# A nanobody against limonene-1,2-epoxide hydrolase

A tryptophan sits in a surface loop of limonene-1,2-epoxide hydrolase from Sphingomonadaceae, offering a broad ring for a binder to settle against. This enzyme was the target, and the binder was a nanobody.

Target sequence: MDNKAVVTAFIDAWNELDWTTIESLLAEDIAYQNMPWEPYHGREAVMESLKSLGVEESDWITHNQIGEGDLVINERTDRVRMNGVWKSVKLMGIFRLRDGLICEWREYFDPGELAHDIPPPEHAR

Starting nanobody: QVQLQESGGGLVQAGGSLRLSCAASGNGFGINPPGWYRQAPGKEREFVAAIDRSGVAYYADSVKGRFTISRDNAKNTVYLQMNSLKPEDTAVYYCASNFGGYWGQGTQVTVSS

Predicted starting complex, target first:
Amino acid sequence: MDNKAVVTAFIDAWNELDWTTIESLLAEDIAYQNMPWEPYHGREAVMESLKSLGVEESDWITHNQIGEGDLVINERTDRVRMNGVWKSVKLMGIFRLRDGLICEWREYFDPGELAHDIPPPEHAR
Amino acid sequence: QVQLQESGGGLVQAGGSLRLSCAASGNGFGINPPGWYRQAPGKEREFVAAIDRSGVAYYADSVKGRFTISRDNAKNTVYLQMNSLKPEDTAVYYCASNFGGYWGQGTQVTVSS
């Protein structure tokens, strides 16, 4: 599976909240960072951080994705429901892969977008 | 479940200072960065500042150098020190956690000229 396909599978797993698949695509020594804040190191700590968000539904939309060598970069709109309320953020994601696993994951976004609730996406229940 | 309660708002002259507090009940803020947002009359709510569990802070450009966010993890409390206040800082200030999943009721800050 090429590196772009690994990242696509990762995004798809997020949209299903498939924690087993999400975890299986992370390297043991992964660094996960929401810029500009400090990264989480290690697969266990990263999974704890992700699960602690309390996401109830996920709708991550990839607009553009490119890959070269061990890097995959995508432009997304991530919509998530937390505590019964939908949020949306536009972001750029950078993924570095090693042996088909994500070993670095950085996300760049504007926290100001979190100030607003959005209506449920058309597919939401 | 977390409940957030802001305090410390009030009326202050331009150039003055205020310190806001946000106390989290229940399980506290968790591992994701809590922060402050504000809403001025007739405007949309906007980001002010957020701080991660290690104390790394991020600020909106409009408040950099004047506002300082800090936290006391033992007290489950986040603070916003607001110095050199301007009339355009007048707003209801909200504490938020979990990337905007939980919000407090807000505290009014009014800066008179």
């Amino acid at each position: 599976m090429d590196n772009k396909a690994v990242v696509t599978a990762f995004i798809d797993a997020w949209n299903e909240l498939d924690w087993t698949t999400i975890e299986s695509l992370l390297a043991e020594d992964i660094a996960y960072q929401n810029m500009p804040w400090e990264p989480y190191h290690g697969r266990e700590a990263v999974m704890e951080s992700l699960k602690s968000l309390g996401v109830e539904e996920s709708d991550w939309i990839t607009h553009n994705q490119i890959g070269e060598g061990d890097l995959v970069i995508n432009e997304r709109t991530d919509r998530v429901r937390m505590n019964g309320v939908w949020k949306s953020v536009k972001l750029m994601g950078i993924f570095r892969l090693r042996d088909g696993l994500i070993c670095e994951w950085r996300e760049y976004f504007d926290p100001g977008e979190l100030a607003h609730d959005i209506p449920p996406p058309e597919h939401a229940r | 479940q977390v409940q957030l309660q802001e305090s410390g708002g009030g009326l202050v002259q331009a150039g003055g200072s205020l310190r806001l507090s946000c106390a989290a009940s229940g399980n506290g803020f968790g591992i994701n960065p809590p922060g402050w947002y504000r809403q001025a009359p007739g405007k949309e709510r906007e980001f002010v500042a957020a701080i991660d569990r290690s104390g790394v802070a991020y600020y909106a450009d409009s408040v950099k150098g004047r506002f300082t966010i800090s936290r006391d993890n033992a007290k489950n409390t986040v603070y916003l020190q607001m110095n050199s206040l301007k009339p355009e800082d007048t707003a209801v200030y909200y504490c938020a956690s979990n990337f905007g999943g939980y919000w407090g009721q807000g505290t009014q800050v009014t800066v008179s000229s």

Numbering runs sequentially along each chain and follows no antibody scheme. All structures and changes in binding described here were computed, and none was measured.

In the starting model, the binder's CDR1 and CDR2 loops gathered around that tryptophan, Trp37, and the nearby target residues Glu38 and Tyr40. CDR3 reached the target's Leu53, Asn83, Lys87 and Phe109, while the framework lay against the helix spanning Pro111 to Ala115. Each variant was made from, and compared with, the best design so far.

## 1. D52V and Y58V

Given D52V and Y58V in CDR2, the variant was expected to fall far short of the starting design. The binder's Asp52 had rested on the target's Trp37 and hydrogen-bonded to the Glu38 backbone; valine touched both but could not make that bond. At position 58, valine kept Trp37 but lost the target's Pro36 and Pro111. The binder's Val56 also lost its backbone hydrogen bond to Trp37. Neither mutation could be blamed individually.

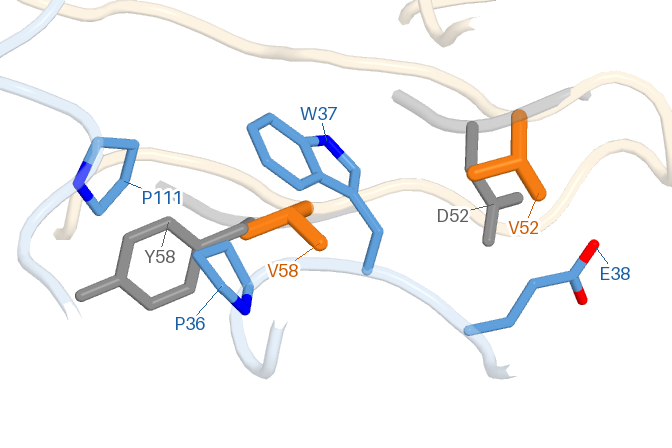
D52V and Y58V beside target Pro36, Trp37, Glu38 and Pro111, with old side chains gray, new ones orange and target residues blue. The close-ups each come from a single predicted structure, whose polar contacts are dashed; the text counts only contacts that most of the models share.

## 2. G100Q

With G100Q in CDR3, predicted binding moved sharply downward. The binder's Gly100 had made a backbone hydrogen bond to the target's Lys87. Glutamine lay against the target's Leu114 instead, and the bond between binder Val56 and target Trp37 disappeared too. A long side chain here may have unsettled the wider interface.

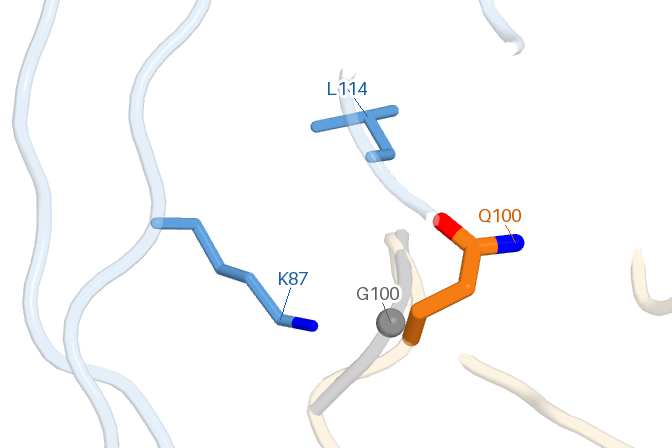
G100Q with target Lys87 and Leu114.

## 3. N32T

Bearing N32T in CDR1, the binder was predicted to bind less strongly. Asparagine had leaned on the target's Leu53, whereas threonine found no lasting contact. Its shorter, branched side chain probably lacked the reach, although the binder's Ile31 now touched Leu53.

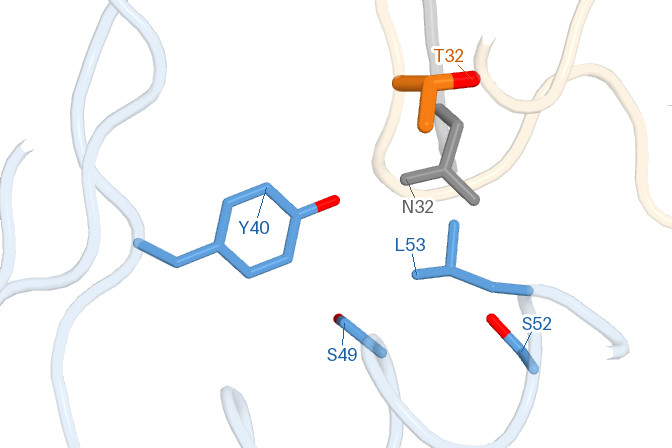
N32T near target Tyr40, Ser49, Ser52 and Leu53.

## 4. P33G and G101N

In the variant with P33G in CDR1 and G101N in CDR3, predicted binding was far weaker. The binder's Pro33 had sat against the target's Trp37, and its Gly101 backbone had bonded to the target's Asn83. No reliable bound arrangement emerged. Trading rigid proline for flexible glycine may have loosened CDR1, but either mutation could have been responsible.

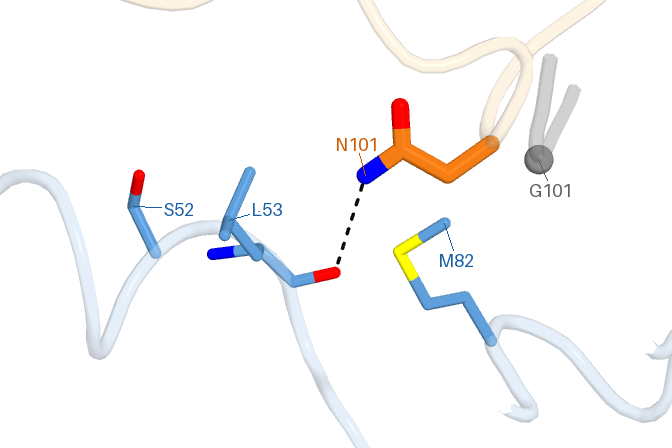
G101N near target Ser52, Leu53 and Met82.

## 5. I31V and Y102W

For I31V in CDR1 and Y102W in CDR3, the prediction was little difference. Valine retained isoleucine's backbone hydrogen bond to the target's Tyr40 and its contact with Ser49, but no longer packed against Tyr40. Tryptophan lay on the target's Asn83, as tyrosine had. These conservative swaps appeared tolerable together, though neither was kept.

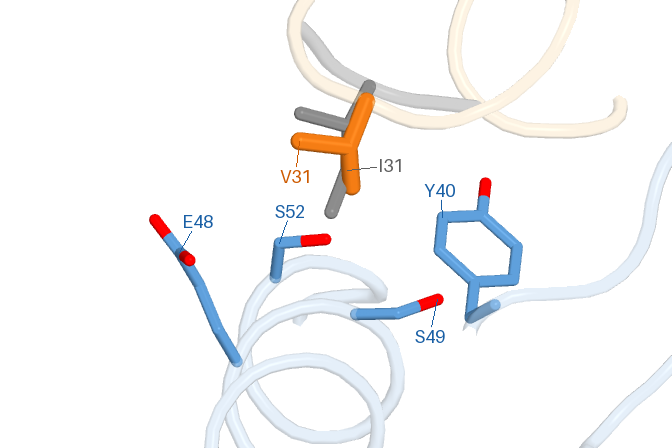
I31V among target Tyr40, Glu48, Ser49 and Ser52.

## 6. D52S

Given D52S, the variant was expected to roughly equal the best design so far, still the starting one. Serine kept aspartate's contact with the target's Trp37 and also hydrogen-bonded to Glu38, though no longer to its backbone. A small hydroxyl group could apparently substitute for the carboxylate. Aspartate was retained.

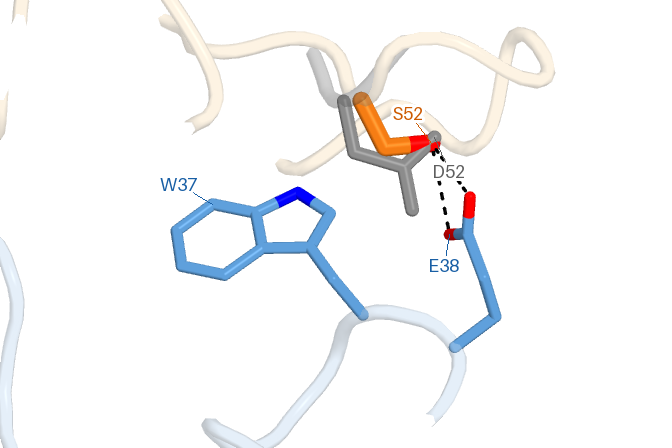
D52S beside target Trp37 and Glu38.

## 7. S54D

With S54D in CDR2, predicted binding went down. Serine had only grazed the target's Glu38, and aspartate made no persistent contact. Repulsion between the two negative charges was a plausible cause, but the contacts alone did not explain the result.

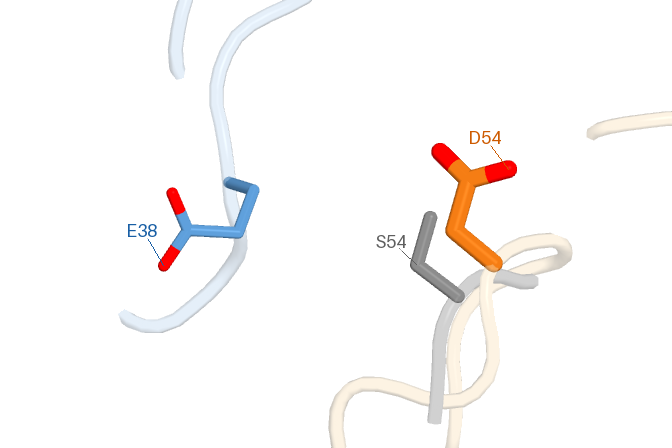
S54D near target Glu38.

## 8. I31N and F99W

Bearing I31N in CDR1 and F99W in CDR3, the binder was predicted to bind more strongly. Asparagine preserved isoleucine's backbone bond to the target's Tyr40 and its packing against Tyr40 and Ser49. At position 99, tryptophan kept phenylalanine's contacts with the target's Phe109 and Leu114, gave up Leu53, and reached Asn34 and Trp37.

The larger ring may have filled this partly aromatic surface better, but neither mutation was tested alone. Both were carried forward.

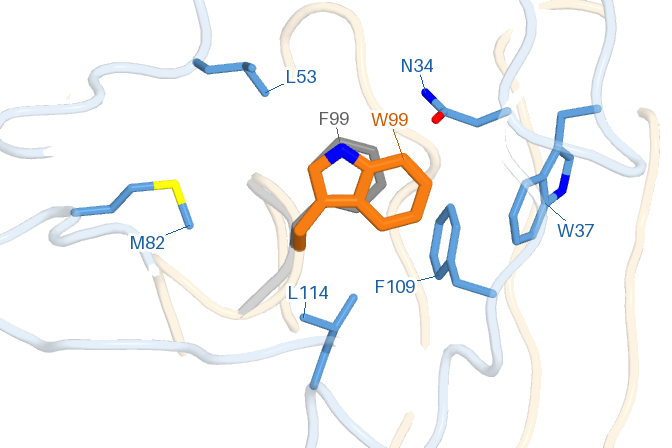
F99W among target Asn34, Trp37, Leu53, Met82, Phe109 and Leu114.

## 9. P33M

In the P33M variant, modelled binding was far weaker than in the best design so far. Proline had nestled against the target's Trp37; with methionine, the binder could not be placed with confidence. Along with the earlier glycine variant, this suggested a need for proline's compact, backbone-constraining ring.

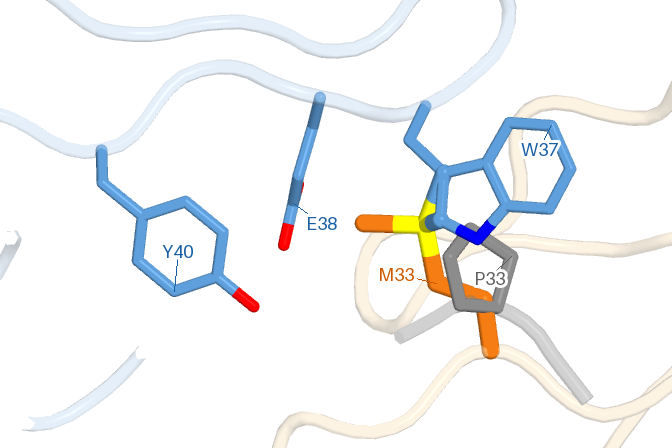
P33M near target Trp37, Glu38 and Tyr40.

## 10. S54T and G100K

For S54T and G100K together, the prediction was much worse binding. The binder's Ser54 had brushed the target's Glu38, and Gly100 had bonded to the target's Lys87. No dependable complex was obtained. Lysine brought bulk and positive charge near another lysine, but its effect could not be separated from threonine's.

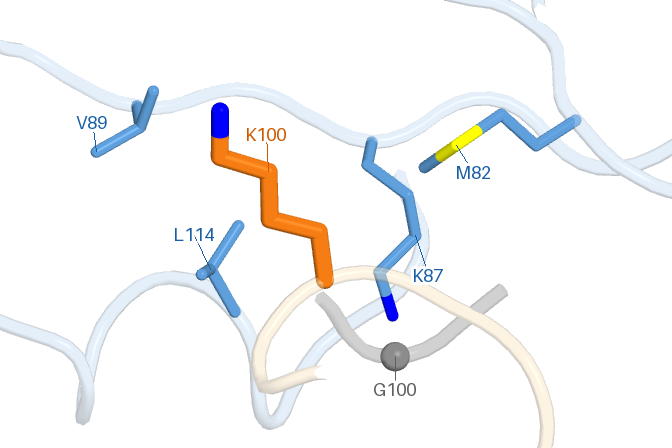
G100K near target Met82, Lys87, Val89 and Leu114, with the variant overlaid on the earlier design's pose.

## 11. Y58A

Given Y58A, the variant was expected to surpass the best design so far. Alanine kept tyrosine's contacts with the target's Pro36 and Trp37 and gave up Pro111. Removing the ring may have let CDR2 settle more comfortably, although the contacts did not establish why this helped. Unlike the earlier valine, alanine still touched Pro36. Y58A was carried forward.

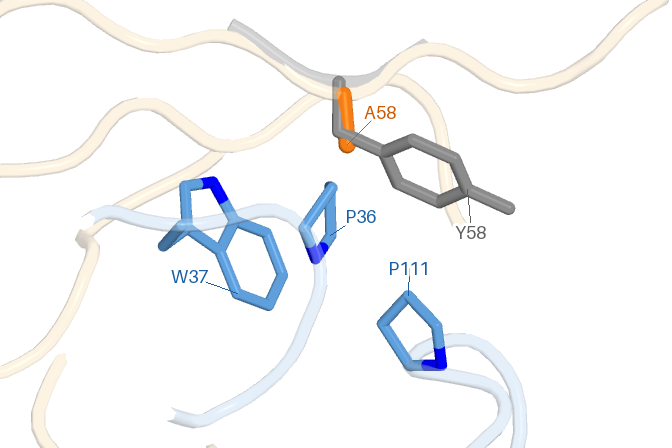
Y58A beside target Pro36, Trp37 and Pro111.

## 12. A57T

With A57T in CDR2, predicted binding declined. Both alanine and threonine only skimmed the target's Trp37. The neighboring binder residue Val56 lost its packing against the target's Glu38, while Arg53 gained a hydrogen bond to the target's Pro39 backbone. The branched side chain may have shifted the loop unfavorably.

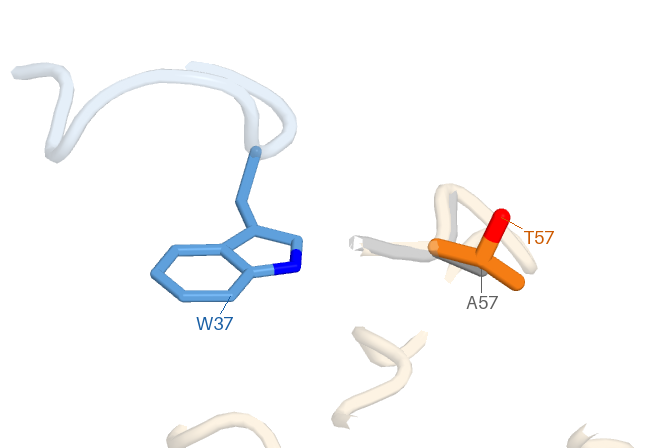
A57T near target Trp37.

## 13. D52I

Bearing D52I, the binder was predicted to bind far less strongly, and no trustworthy binding position was found. Isoleucine, like valine, had no polar group to replace aspartate's hydrogen bond to the target's Glu38. Its branched bulk may also have crowded the target's Trp37.

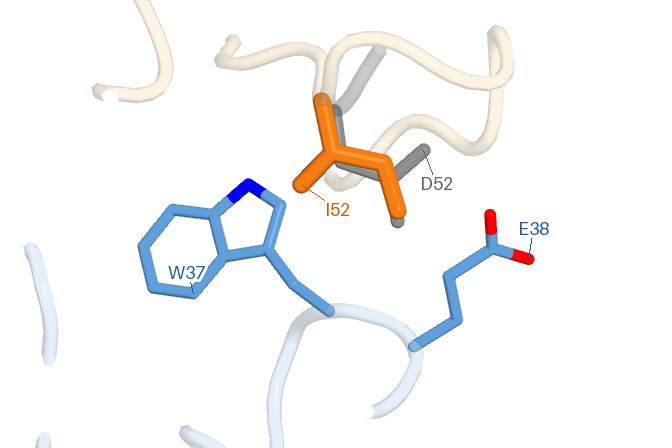
D52I beside target Trp37 and Glu38.

## 14. A50E

In the A50E variant, predicted binding was far weaker. This CDR2 alanine had lain directly against the target's Trp37, and with glutamate the model gave no convincing complex. A longer, charged side chain was probably difficult to bury against the ring.

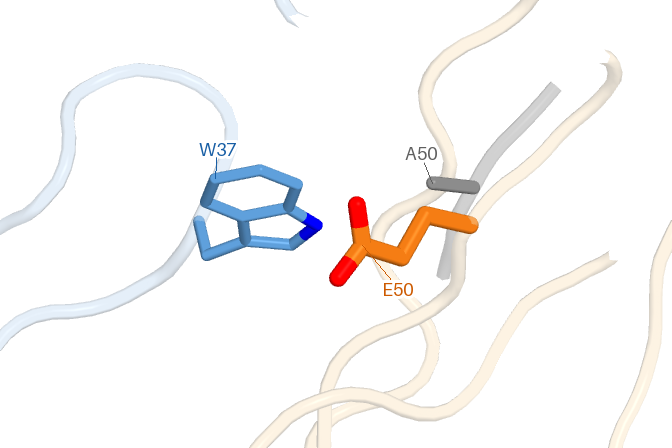
A50E beside target Trp37.

## 15. D52N

For D52N, the prediction was much worse binding. Asparagine touched the target's Trp37 and Glu38 but lacked aspartate's hydrogen bond. The binder's Val56 also lost its bond to Trp37, and Trp99 lost contact with the target's Asn34. Similar size and polarity were apparently insufficient: only aspartate and serine, which bonded to Glu38, had been tolerated here.

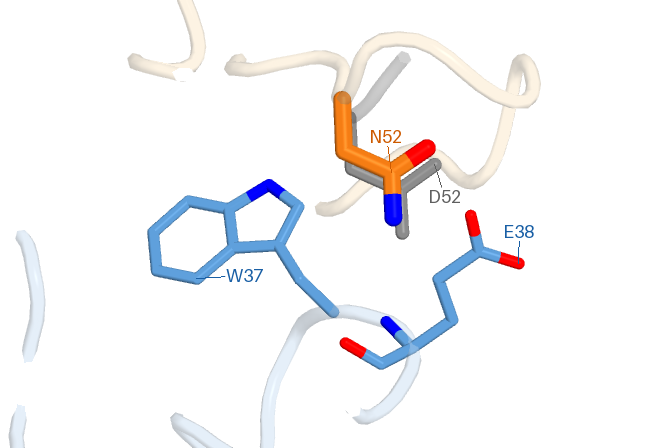
D52N beside target Trp37 and Glu38.

## 16. G101T

Given G101T, the variant was expected to outperform the best design so far. Glycine's backbone hydrogen bond to the target's Asn83 gave way to threonine packing against both Met82 and Asn83. A compact side chain with methyl and hydroxyl groups plausibly suited this mixed nonpolar and polar patch. G101T was carried forward.

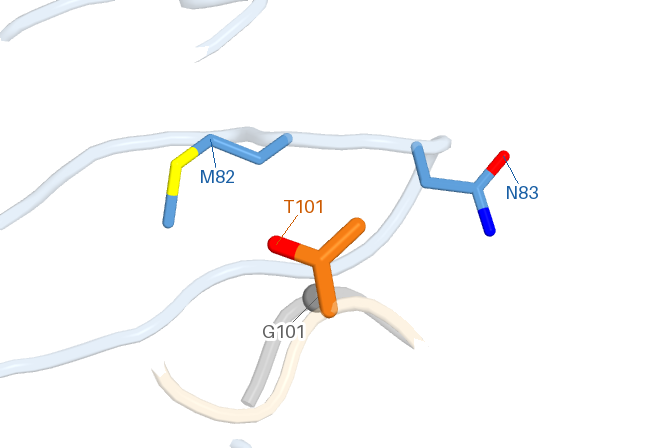
G101T beside target Met82 and Asn83.

## 17. G100K

With G100K alone, predicted binding dropped steeply. Lysine preserved glycine's backbone bond to the target's Lys87, bonded to the Leu114 backbone, and packed against Leu114 and Ala115. However, the binder's framework residues Tyr37 and Arg45 lost their hydrogen bonds to the backbones of target Pro111 and Ala115, respectively. As with glutamine, a long side chain seemed to gain local contacts at the expense of others.

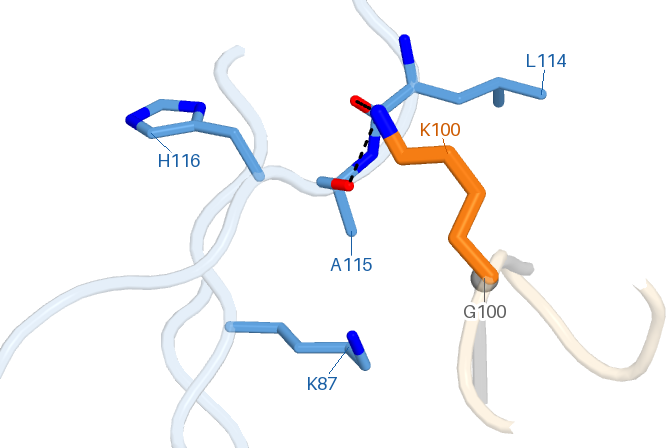
G100K among target Lys87, Leu114, Ala115 and His116.

## 18. N32W

Bearing N32W, the binder was predicted to bind with about the same strength. By now, its Asn32 made only glancing contact with the target's Tyr40 and Leu53. Tryptophan spread across the target's Tyr32, Tyr40, Ser49 and Leu53 and hydrogen-bonded to Ser52. The contacts did not reveal why this brought no gain, and the mutation was not kept.

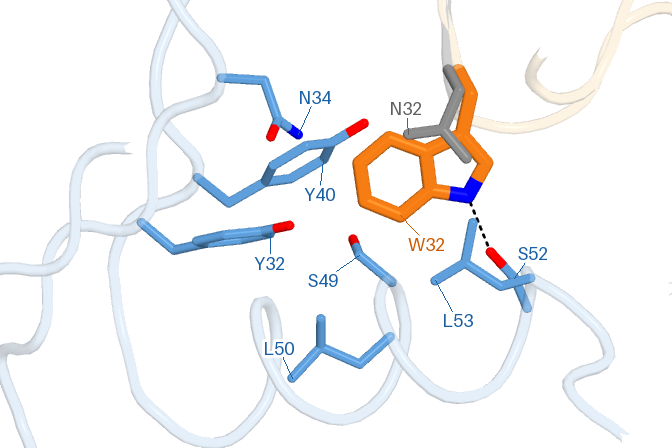
N32W among target Tyr32, Tyr40, Ser49, Ser52 and Leu53.

## The final design

The best design overall was variant 16, combining I31N, Y58A, F99W and G101T. It was predicted to bind far better than the starting nanobody, with a confidently modelled interface.

Final sequence: QVQLQESGGGLVQAGGSLRLSCAASGNGFGNNPPGWYRQAPGKEREFVAAIDRSGVAAYADSVKGRFTISRDNAKNTVYLQMNSLKPEDTAVYYCASNWGTYWGQGTQVTVSS

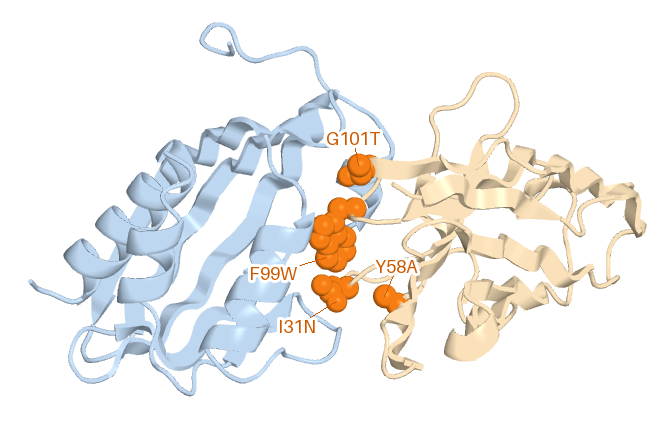
The final complex, with the target pale blue, the binder pale orange and the mutated side chains shown as orange spheres.

## What this target wants from a binder

The predictions favored a close fit around the target's Trp37, using compact binder residues: Pro33, Ala50, Val56 and Ala58. Binder position 52 suited aspartate or serine, hydrogen-bonded to the target's Glu38. In CDR3, they favored glycine at 100, threonine at 101 and tryptophan at 99, though the last was tested only alongside Asn31, whose backbone bonded to the target's Tyr40. The framework's Tyr37 and Arg45 secured the target's Pro111 to Ala115 helix.

The predictions argued against replacing the binder's Pro33, placing acidic residues at 50 or 54, threonine at 32 or 57, isoleucine or asparagine at 52, or a long side chain at 100. Extra contacts alone were no guarantee of better predicted binding, especially when existing hydrogen bonds were lost.